The target was an ArsR-type helix-turn-helix domain protein from Alphaproteobacteria, and the binder was an antibody Fv.

Target sequence: MGCRPSMGSSMQPITPLWEAAEATSVKLRAYAQRQRLMILINLLHGELSVHQLDDATHIGQPALSQQLAMLRSAQLVDSRREAKHVIYSLANDEVRNCVKQIETMFFTA

Starting heavy and light chains: VH: EVQLLESGGGLVQPGGSLRLSCAASGLTLSKYMTTWVRQAPGKGLEWVSGISSRSGDTYYADSVKGRFTISRDNSKNTLYLQMNSLRAEDTAVYYCAKALYAASPLDYWGQGTLVTVSS VL: DIQMTQSPSSLSASVGDRVTITCRSSQGGRNSLAWYQQKPEKAPQSLIYAGDILQSGVPSRFSGSGSGTDFTLTISNLQPEDFATYYCQQSKNGLRTFGGGTKVEIK

Predicted starting complex, target first:
Amino acid sequence: MGCRPSMGSSMQPITPLWEAAEATSVKLRAYAQRQRLMILINLLHGELSVHQLDDATHIGQPALSQQLAMLRSAQLVDSRREAKHVIYSLANDEVRNCVKQIETMFFTA
Amino acid sequence: EVQLLESGGGLVQPGGSLRLSCAASGLTLSKYMTTWVRQAPGKGLEWVSGISSRSGDTYYADSVKGRFTISRDNSKNTLYLQMNSLRAEDTAVYYCAKALYAASPLDYWGQGTLVTVSS
Amino acid sequence: DIQMTQSPSSLSASVGDRVTITCRSSQGGRNSLAWYQQKPEKAPQSLIYAGDILQSGVPSRFSGSGSGTDFTLTISNLQPEDFATYYCQQSKNGLRTFGGGTKVEIK
Repeated sequence: MGCRPSMGSSMQPITPLWEAAEATSVKLRAYAQRQRLMILINLLHGELSVHQLDDATHIGQPALSQQLAMLRSAQLVDSRREAKHVIYSLANDEVRNCVKQIETMFFTA
Repeated sequence: EVQLLESGGGLVQPGGSLRLSCAASGLTLSKYMTTWVRQAPGKGLEWVSGISSRSGDTYYADSVKGRFTISRDNSKNTLYLQMNSLRAEDTAVYYCAKALYAASPLDYWGQGTLVTVSS
Repeated sequence: DIQMTQSPSSLSASVGDRVTITCRSSQGGRNSLAWYQQKPEKAPQSLIYAGDILQSGVPSRFSGSGSGTDFTLTISNLQPEDFATYYCQQSKNGLRTFGGGTKVEIK
């Protein structure tokens, strides 16, 4: 056992607070990117198609599709087909409240 | 500071045409969803038409579709409303307004220009 | 087009009163629901967006609520400067529709 980690002597115990902080950090990183914030703020104000999001954010393709995929994977947005369009919205009230607080605290208009 | 200044209103006979202008200063119109909203004397607000920020997609209320055309001249920073086949019910003050984001509320309005359609 | 039914069409109240204005939307959705205040001979001003978020500088006596198809603007502790006409508005798919308006008169 010549390569045993010294975890018990040099590492902090994994506590409930440590685990909650790590999980929370992962969730917060899903919000904390310029293009994703632009998308989320626009969706706070109403549902938009991919074309309308591109028009509003000026992100461009393929980056817009990549950011939308990341937001869907993080469960921050949902999409549905409505006629010929794919419509995006914030995933649920928890996400809506988070985006609302971000806008209120940091985006003044 | 930001200003939206409407012009081109006046008296016109039914079936006639007018073109309204909205000159913007202190902001670049093509960055915003911009709209025309009208208000008949003593009546409520009615959204008429909008144009999207970058792509220039146009939207119309059913009451004006086919008769009115919204457009934007980015080099003049001016929004237009071409109104054809005017009817008495088109009589209103016409406001130019903009939204910060595509679906957000209209957060800046001009003072309006009066259009009167009567014989 | 979205159909909006706003009530009442007018009301009278005293300074300090609490008043409630309602708006029913045929399509629903609080995220695209806004409230405007219009004073006589003036252009409207945005008051509330996304159903319940106050615009910057709007006093906290104004509040929005509601879900589904039914939405409410409440003014608590009515002040003389709140005499105005109030409109709801909903947007969807690039279209916007205003409610019929509610005139609030101070007794």

The site centred on target residues I41 to G60, a stretch of helices and loops, and extended to strand residues R80, E82 and I87 and helical residues D93, R96, K100 and E103. Binder residues are marked heavy or light, and unmarked residues belong to the target. Numbering is sequential along each chain and follows no antibody scheme.

Structures and outcomes alike were computed, with nothing measured in a laboratory. Each trial made one mutation in the parent, meaning the best design up to that point.

## Trial 1: light D52K

When the binder underwent light D52K, its complex with the target was predicted to form far less readily. The aspartate, in CDR-L2, had made salt bridges with R96 and K100. The variant could not be placed reliably, so its contacts were unknown, but repulsion between lysine and those positive side chains was a likely cause. The aspartate stayed.

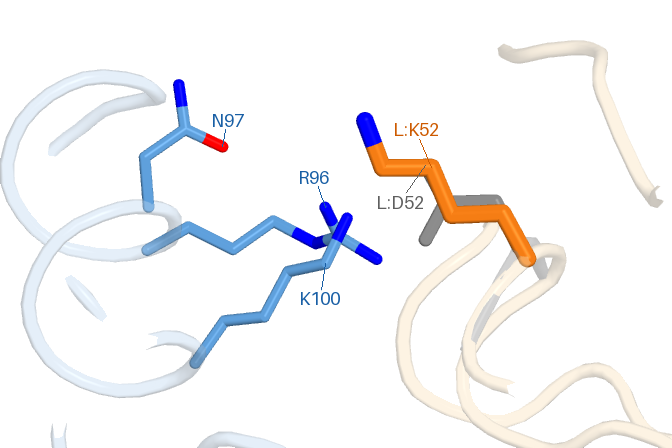
Light D52K overlaid on the parent's pose, with the old side chain gray, the new one orange and target R96, N97 and K100 blue. In every panel, a dashed line is a polar contact in that particular model; the description keeps to bonds found in a majority of the models.

## Trial 2: light N93L

With light N93L, predicted affinity rose sharply. The asparagine, in CDR-L3, had only grazed Q52, E82 and I87. Leucine settled against L48 and I87 and made a backbone hydrogen bond to Q52. Elsewhere, heavy R54 gained a hydrogen bond to H58, and heavy Y59 one to Q52. A nonpolar side chain probably suited this hydrophobic patch better than an amide did. This variant became the parent.

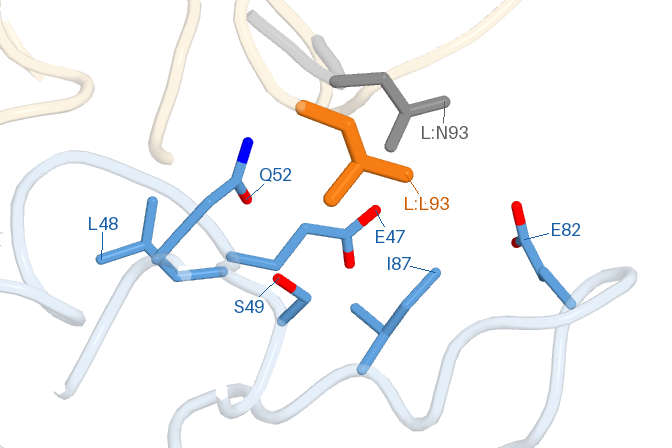
Light N93L among target residues including L48, Q52, E82 and I87.

## Trial 3: heavy A103D

The effect of heavy A103D on predicted binding was a large reduction. The alanine, in CDR-H3, had rested against H45 and G46. No dependable structure emerged for the variant, so the cause was uncertain, though a carboxylate is costly to strip of water in a close-fitting spot. The alanine was kept.

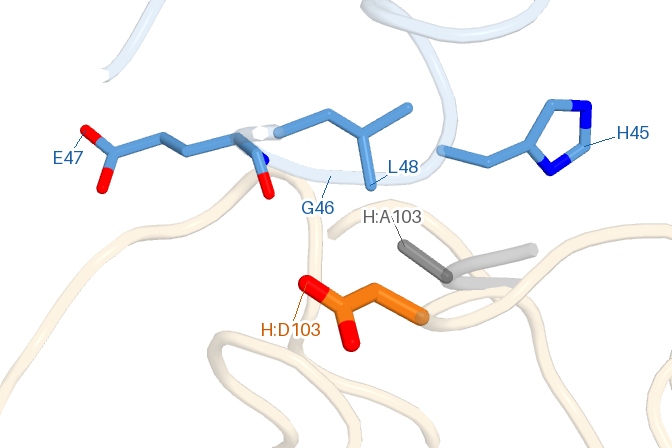
Heavy A103D beside target H45, G46, E47 and L48.

## Trial 4: light L93Y

Relative to the parent, light L93Y greatly lowered the computed affinity. Tyrosine lay against Q52, H85 and I87 and hydrogen-bonded to H85, but gave up leucine's packing with L48 and the backbone bond to Q52. Heavy Y59 also lost its bond to Q52. The larger ring apparently fitted the patch poorly despite its new contacts, and leucine remained.

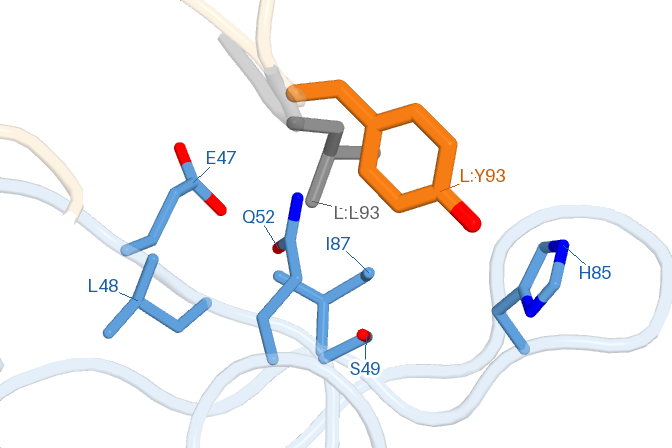
Light L93Y with target residues including L48, Q52, H85 and I87.

## Trial 5: light Y49H

Given light Y49H, modelled binding stayed about level. At this framework position, histidine reproduced tyrosine's packing against H45 and E103 and its hydrogen bond to E103, suggesting that either polar ring could serve. The bond from heavy R54 to H58 and the contact of heavy A103 with G46 disappeared at no evident cost. The parent was unchanged.

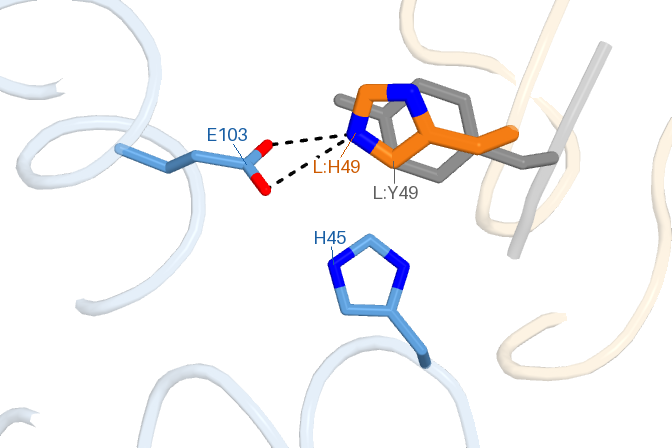
Light Y49H next to target H45 and E103.

## Trial 6: light I53D

When the binder carried light I53D, the complex was expected to form much less readily. The isoleucine, in CDR-L2, had leaned on L44 and K100. Aspartate still touched K100 but formed no salt bridge and lost L44, while light Y49 lost its packing and hydrogen bond with E103. Despite the nearby positive charge, this position seemed to need a hydrophobic side chain. The mutation was dropped.

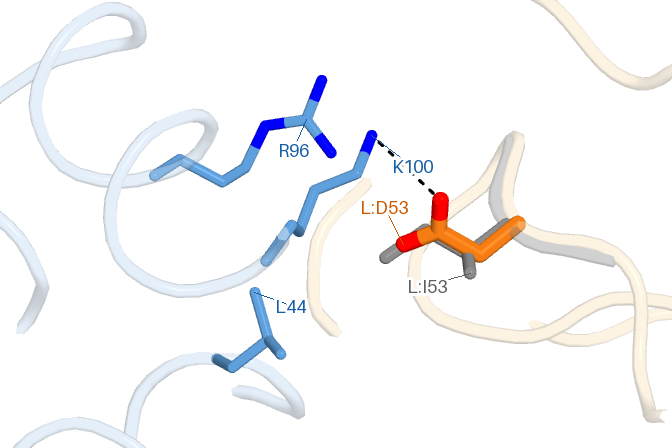
Light I53D near target L44, R96 and K100.

## Trial 7: heavy S52Y

With heavy S52Y, predicted affinity fell. The serine, in CDR-H2, had hydrogen-bonded to D55. Tyrosine pressed against Q52 and D55, but its hydrogen bond went to Q52 instead. A short side chain holding its hydroxyl at the D55 carboxylate was probably worth more than the added surface. Serine was retained.

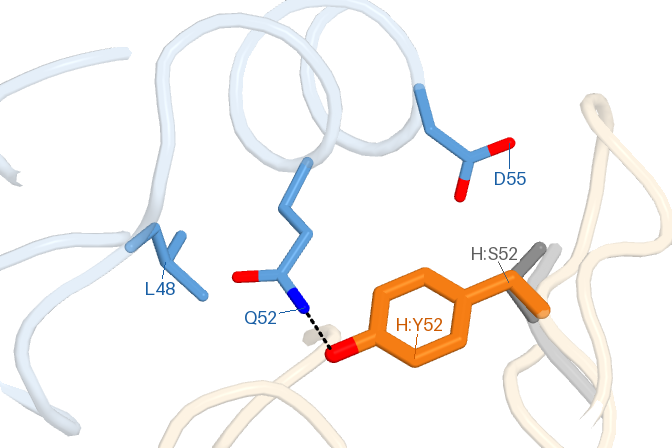
Heavy S52Y with target L48, Q52 and D55.

## Trial 8: light L93F

Judged against the parent, the effect of light L93F on computed binding was a reduction. Phenylalanine met E47, E82 and I87. As with tyrosine, the L48 contact, the backbone bond to Q52 and the bond from heavy Y59 to Q52 all vanished. Hydrophobicity alone therefore seemed insufficient, and leucine's smaller, branched shape probably mattered. Leucine stayed.

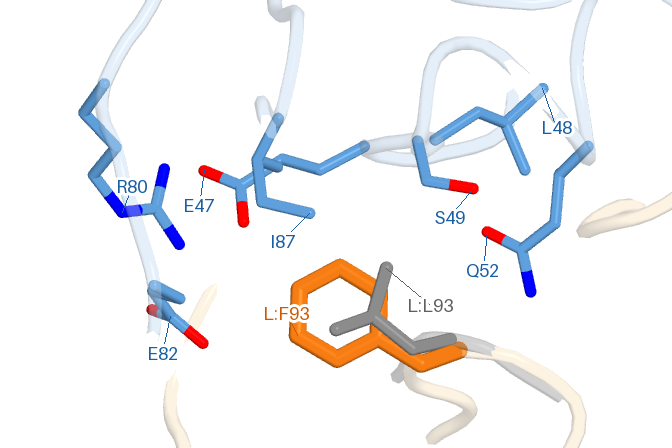
Light L93F amid target residues including E47, L48, Q52, E82 and I87.

## Trial 9: light R30G

Light R30G neither raised nor lowered the predicted affinity appreciably. The arginine, in CDR-L1, had formed a salt bridge with D93 while lying against the like-charged R96. Glycine merely brushed E47, and light N31 lost its hydrogen bond to R96. Relief from repulsion may have offset the lost attractions. The parent kept its arginine.

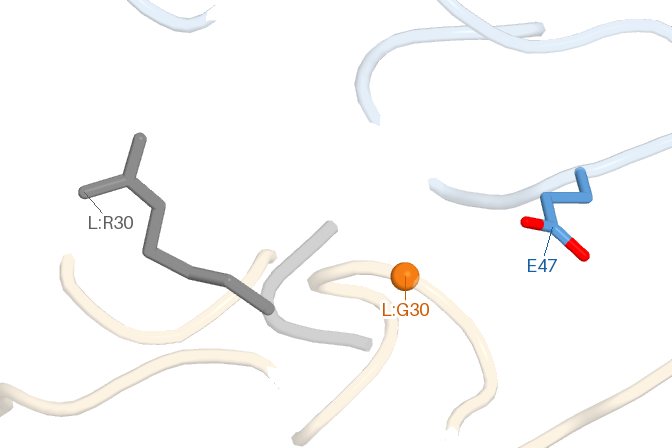
Light R30G near target E47, with the parent overlaid on the variant's pose.

## Trial 10: light D52Q

Given light D52Q, modelled binding dropped steeply. In this parent the aspartate had paired with R96, whereas glutamine scarcely reached D93 and R96. Also lost were the packing of light R30 against R96 and the hydrogen bonds from light Y49 to E103 and from heavy S53 to the D55 backbone. A neutral amide apparently could not stand in for the negative charge, and aspartate was kept.

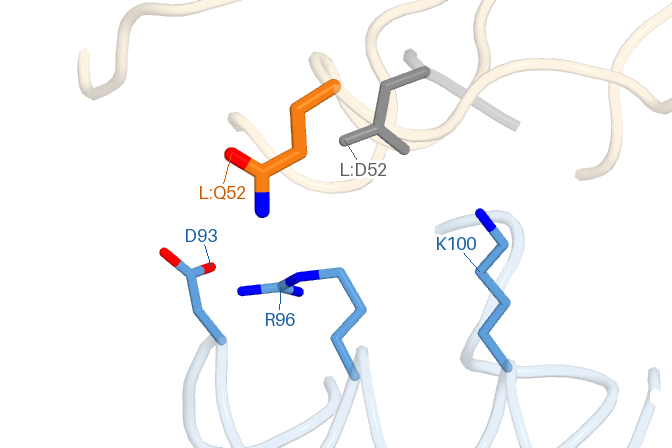
Light D52Q beside target D93, R96 and K100.

## Trial 11: light R30S

When the binder underwent light R30S, the complex was predicted to form about as readily as before. Serine made only glancing contact with E47 and S89. The salt bridge to D93, the like-charge contact with R96 and the bond from light N31 to R96 were gone. Together with the glycine result, this suggested that arginine brought little net benefit. The parent stood.

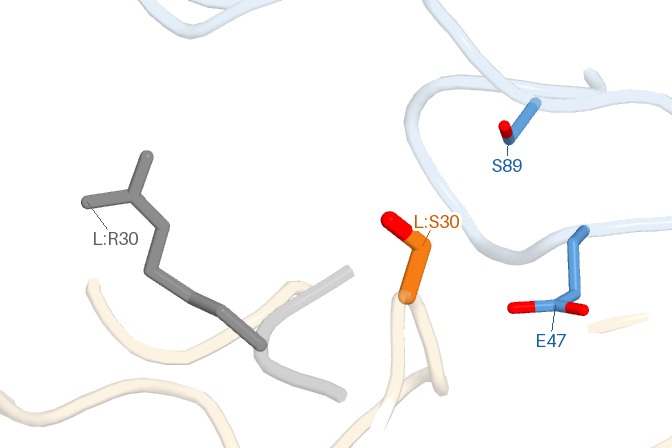
Light R30S near target E47 and S89, with the parent superimposed on the variant's pose.

## Trial 12: heavy S104R

With heavy S104R, computed affinity fell. At this CDR-H3 position, arginine kept serine's contact with H45 and added a salt bridge to E103, while light K92 gained one to E47. However, heavy A102 came away from L48, heavy A103 left G46, and heavy R54 lost its bond to H58. The long side chain may have disturbed the loop's fit by more than the new charge pairs repaid. Serine remained.

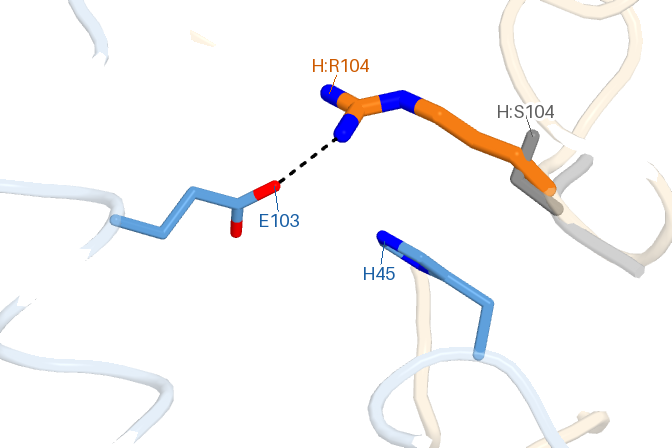
Heavy S104R with target H45 and E103.

## Trial 13: heavy Y101F

The effect of heavy Y101F on predicted binding was essentially neutral. In CDR-H3, phenylalanine covered I41, N42 and H45 as tyrosine had, although heavy A102 lost contact with L48. The ring appeared to provide the packing, with the hydroxyl dispensable. The mutation was not carried forward.

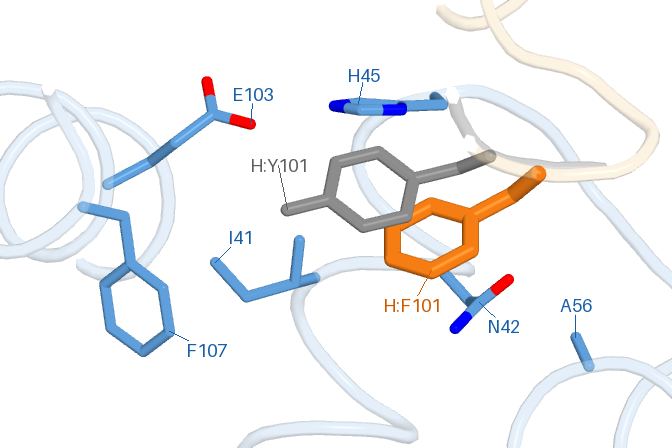
Heavy Y101F against target residues including I41, N42 and H45.

## Trial 14: heavy A103P

Relative to the parent, heavy A103P lowered the expected affinity. Proline preserved alanine's contacts with H45 and G46 and reached L48, but neighbouring heavy A102 lost its own contact with L48. Proline's rigid ring may have shifted the loop. With aspartate also disfavored, a small, uncharged and unconstrained residue seemed preferable, and alanine stayed.

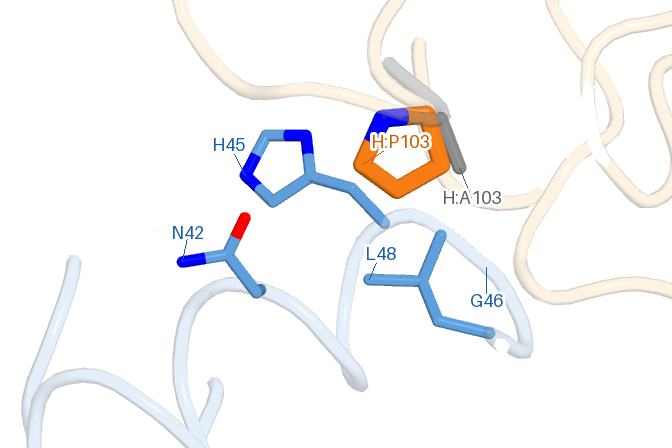
Heavy A103P beside target N42, H45, G46 and L48.

## Trial 15: heavy S55Y

Given heavy S55Y, modelled binding rose. The serine, in CDR-H2, had engaged only target D55. Tyrosine gave up the side-chain hydrogen bond to D55 but kept the backbone one, spread across H51, D54 and D55, and hydrogen-bonded to D54.

Neighbouring contacts shifted too. Heavy S53 traded some of its hydrogen bonding with D55 for a bond to H58, heavy R54 lost a bond to H58 but gained packing against D55, and heavy D57 came near the like-charged D55. Broader coverage of the helix plausibly outweighed the costs. This variant became the parent.

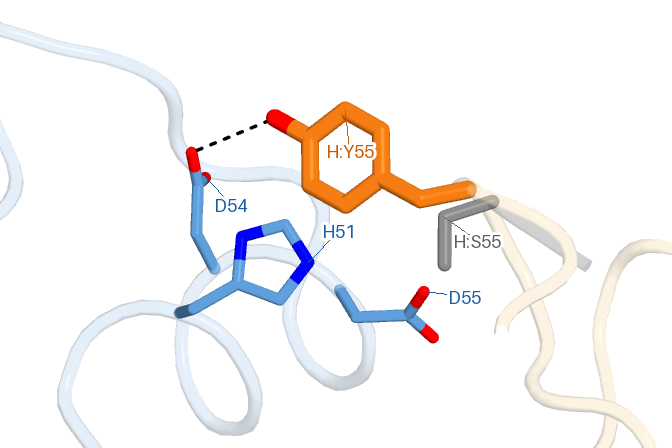
Heavy S55Y alongside target H51, D54 and D55.

## Trial 16: light D52G

When the new parent underwent light D52G, its complex was predicted to form less readily. The salt bridges to R96 and K100 disappeared, and glycine made no lasting contact with the target. Light R30 also stopped packing against R96. A new salt bridge from light K92 to E82 and packing of light L93 against Q52 evidently did not compensate. Like lysine and glutamine, glycine pointed to a need for negative charge here, and aspartate was retained.

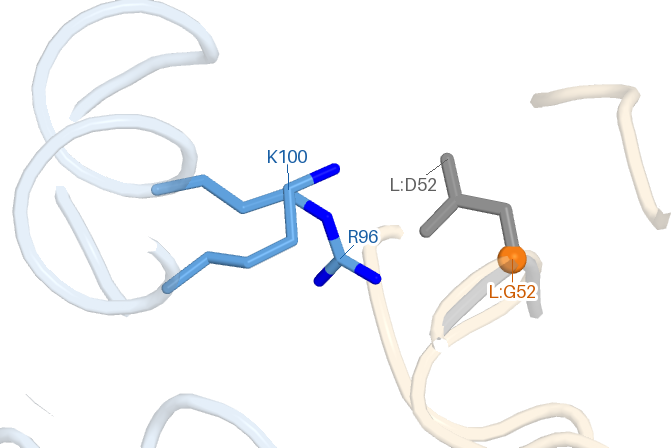
Light D52G near target R96 and K100.

## The resulting design

The best design combined light N93L/heavy S55Y. Its interface was modelled with confidence, and it was predicted to bind far better than the starting Fv.

Final heavy and light chains: VH: EVQLLESGGGLVQPGGSLRLSCAASGLTLSKYMTTWVRQAPGKGLEWVSGISSRYGDTYYADSVKGRFTISRDNSKNTLYLQMNSLRAEDTAVYYCAKALYAASPLDYWGQGTLVTVSS VL: DIQMTQSPSSLSASVGDRVTITCRSSQGGRNSLAWYQQKPEKAPQSLIYAGDILQSGVPSRFSGSGSGTDFTLTISNLQPEDFATYYCQQSKLGLRTFGGGTKVEIK

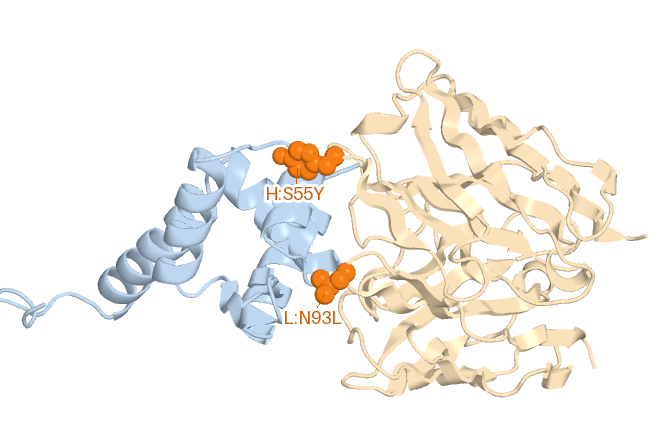
The whole final complex, with the target pale blue, the binder pale orange and the side chains of light L93 and heavy Y55 as orange spheres.

On the light chain, the predictions favored aspartate at position 52 facing R96 and K100, isoleucine at 53 against L44, and leucine at 93 against L48 and I87. Light 49 accepted either tyrosine or histidine beside H45 and E103, and light 30 tolerated small residues in place of arginine.

On the heavy chain, they favored a small hydrogen-bonding serine at position 52 for target D55, and a tyrosine at position 55 lying across H51, D54 and D55. Around H45, they favored a ring at heavy 101, with or without its hydroxyl, and the compact alanine and serine at heavy 103 and 104.

The changes to avoid, by these predictions, were removing or reversing the charge at light 52, placing aspartate at light 53 or heavy 103, putting aromatic rings at light 93 or heavy 52, and introducing proline at heavy 103 or arginine at heavy 104.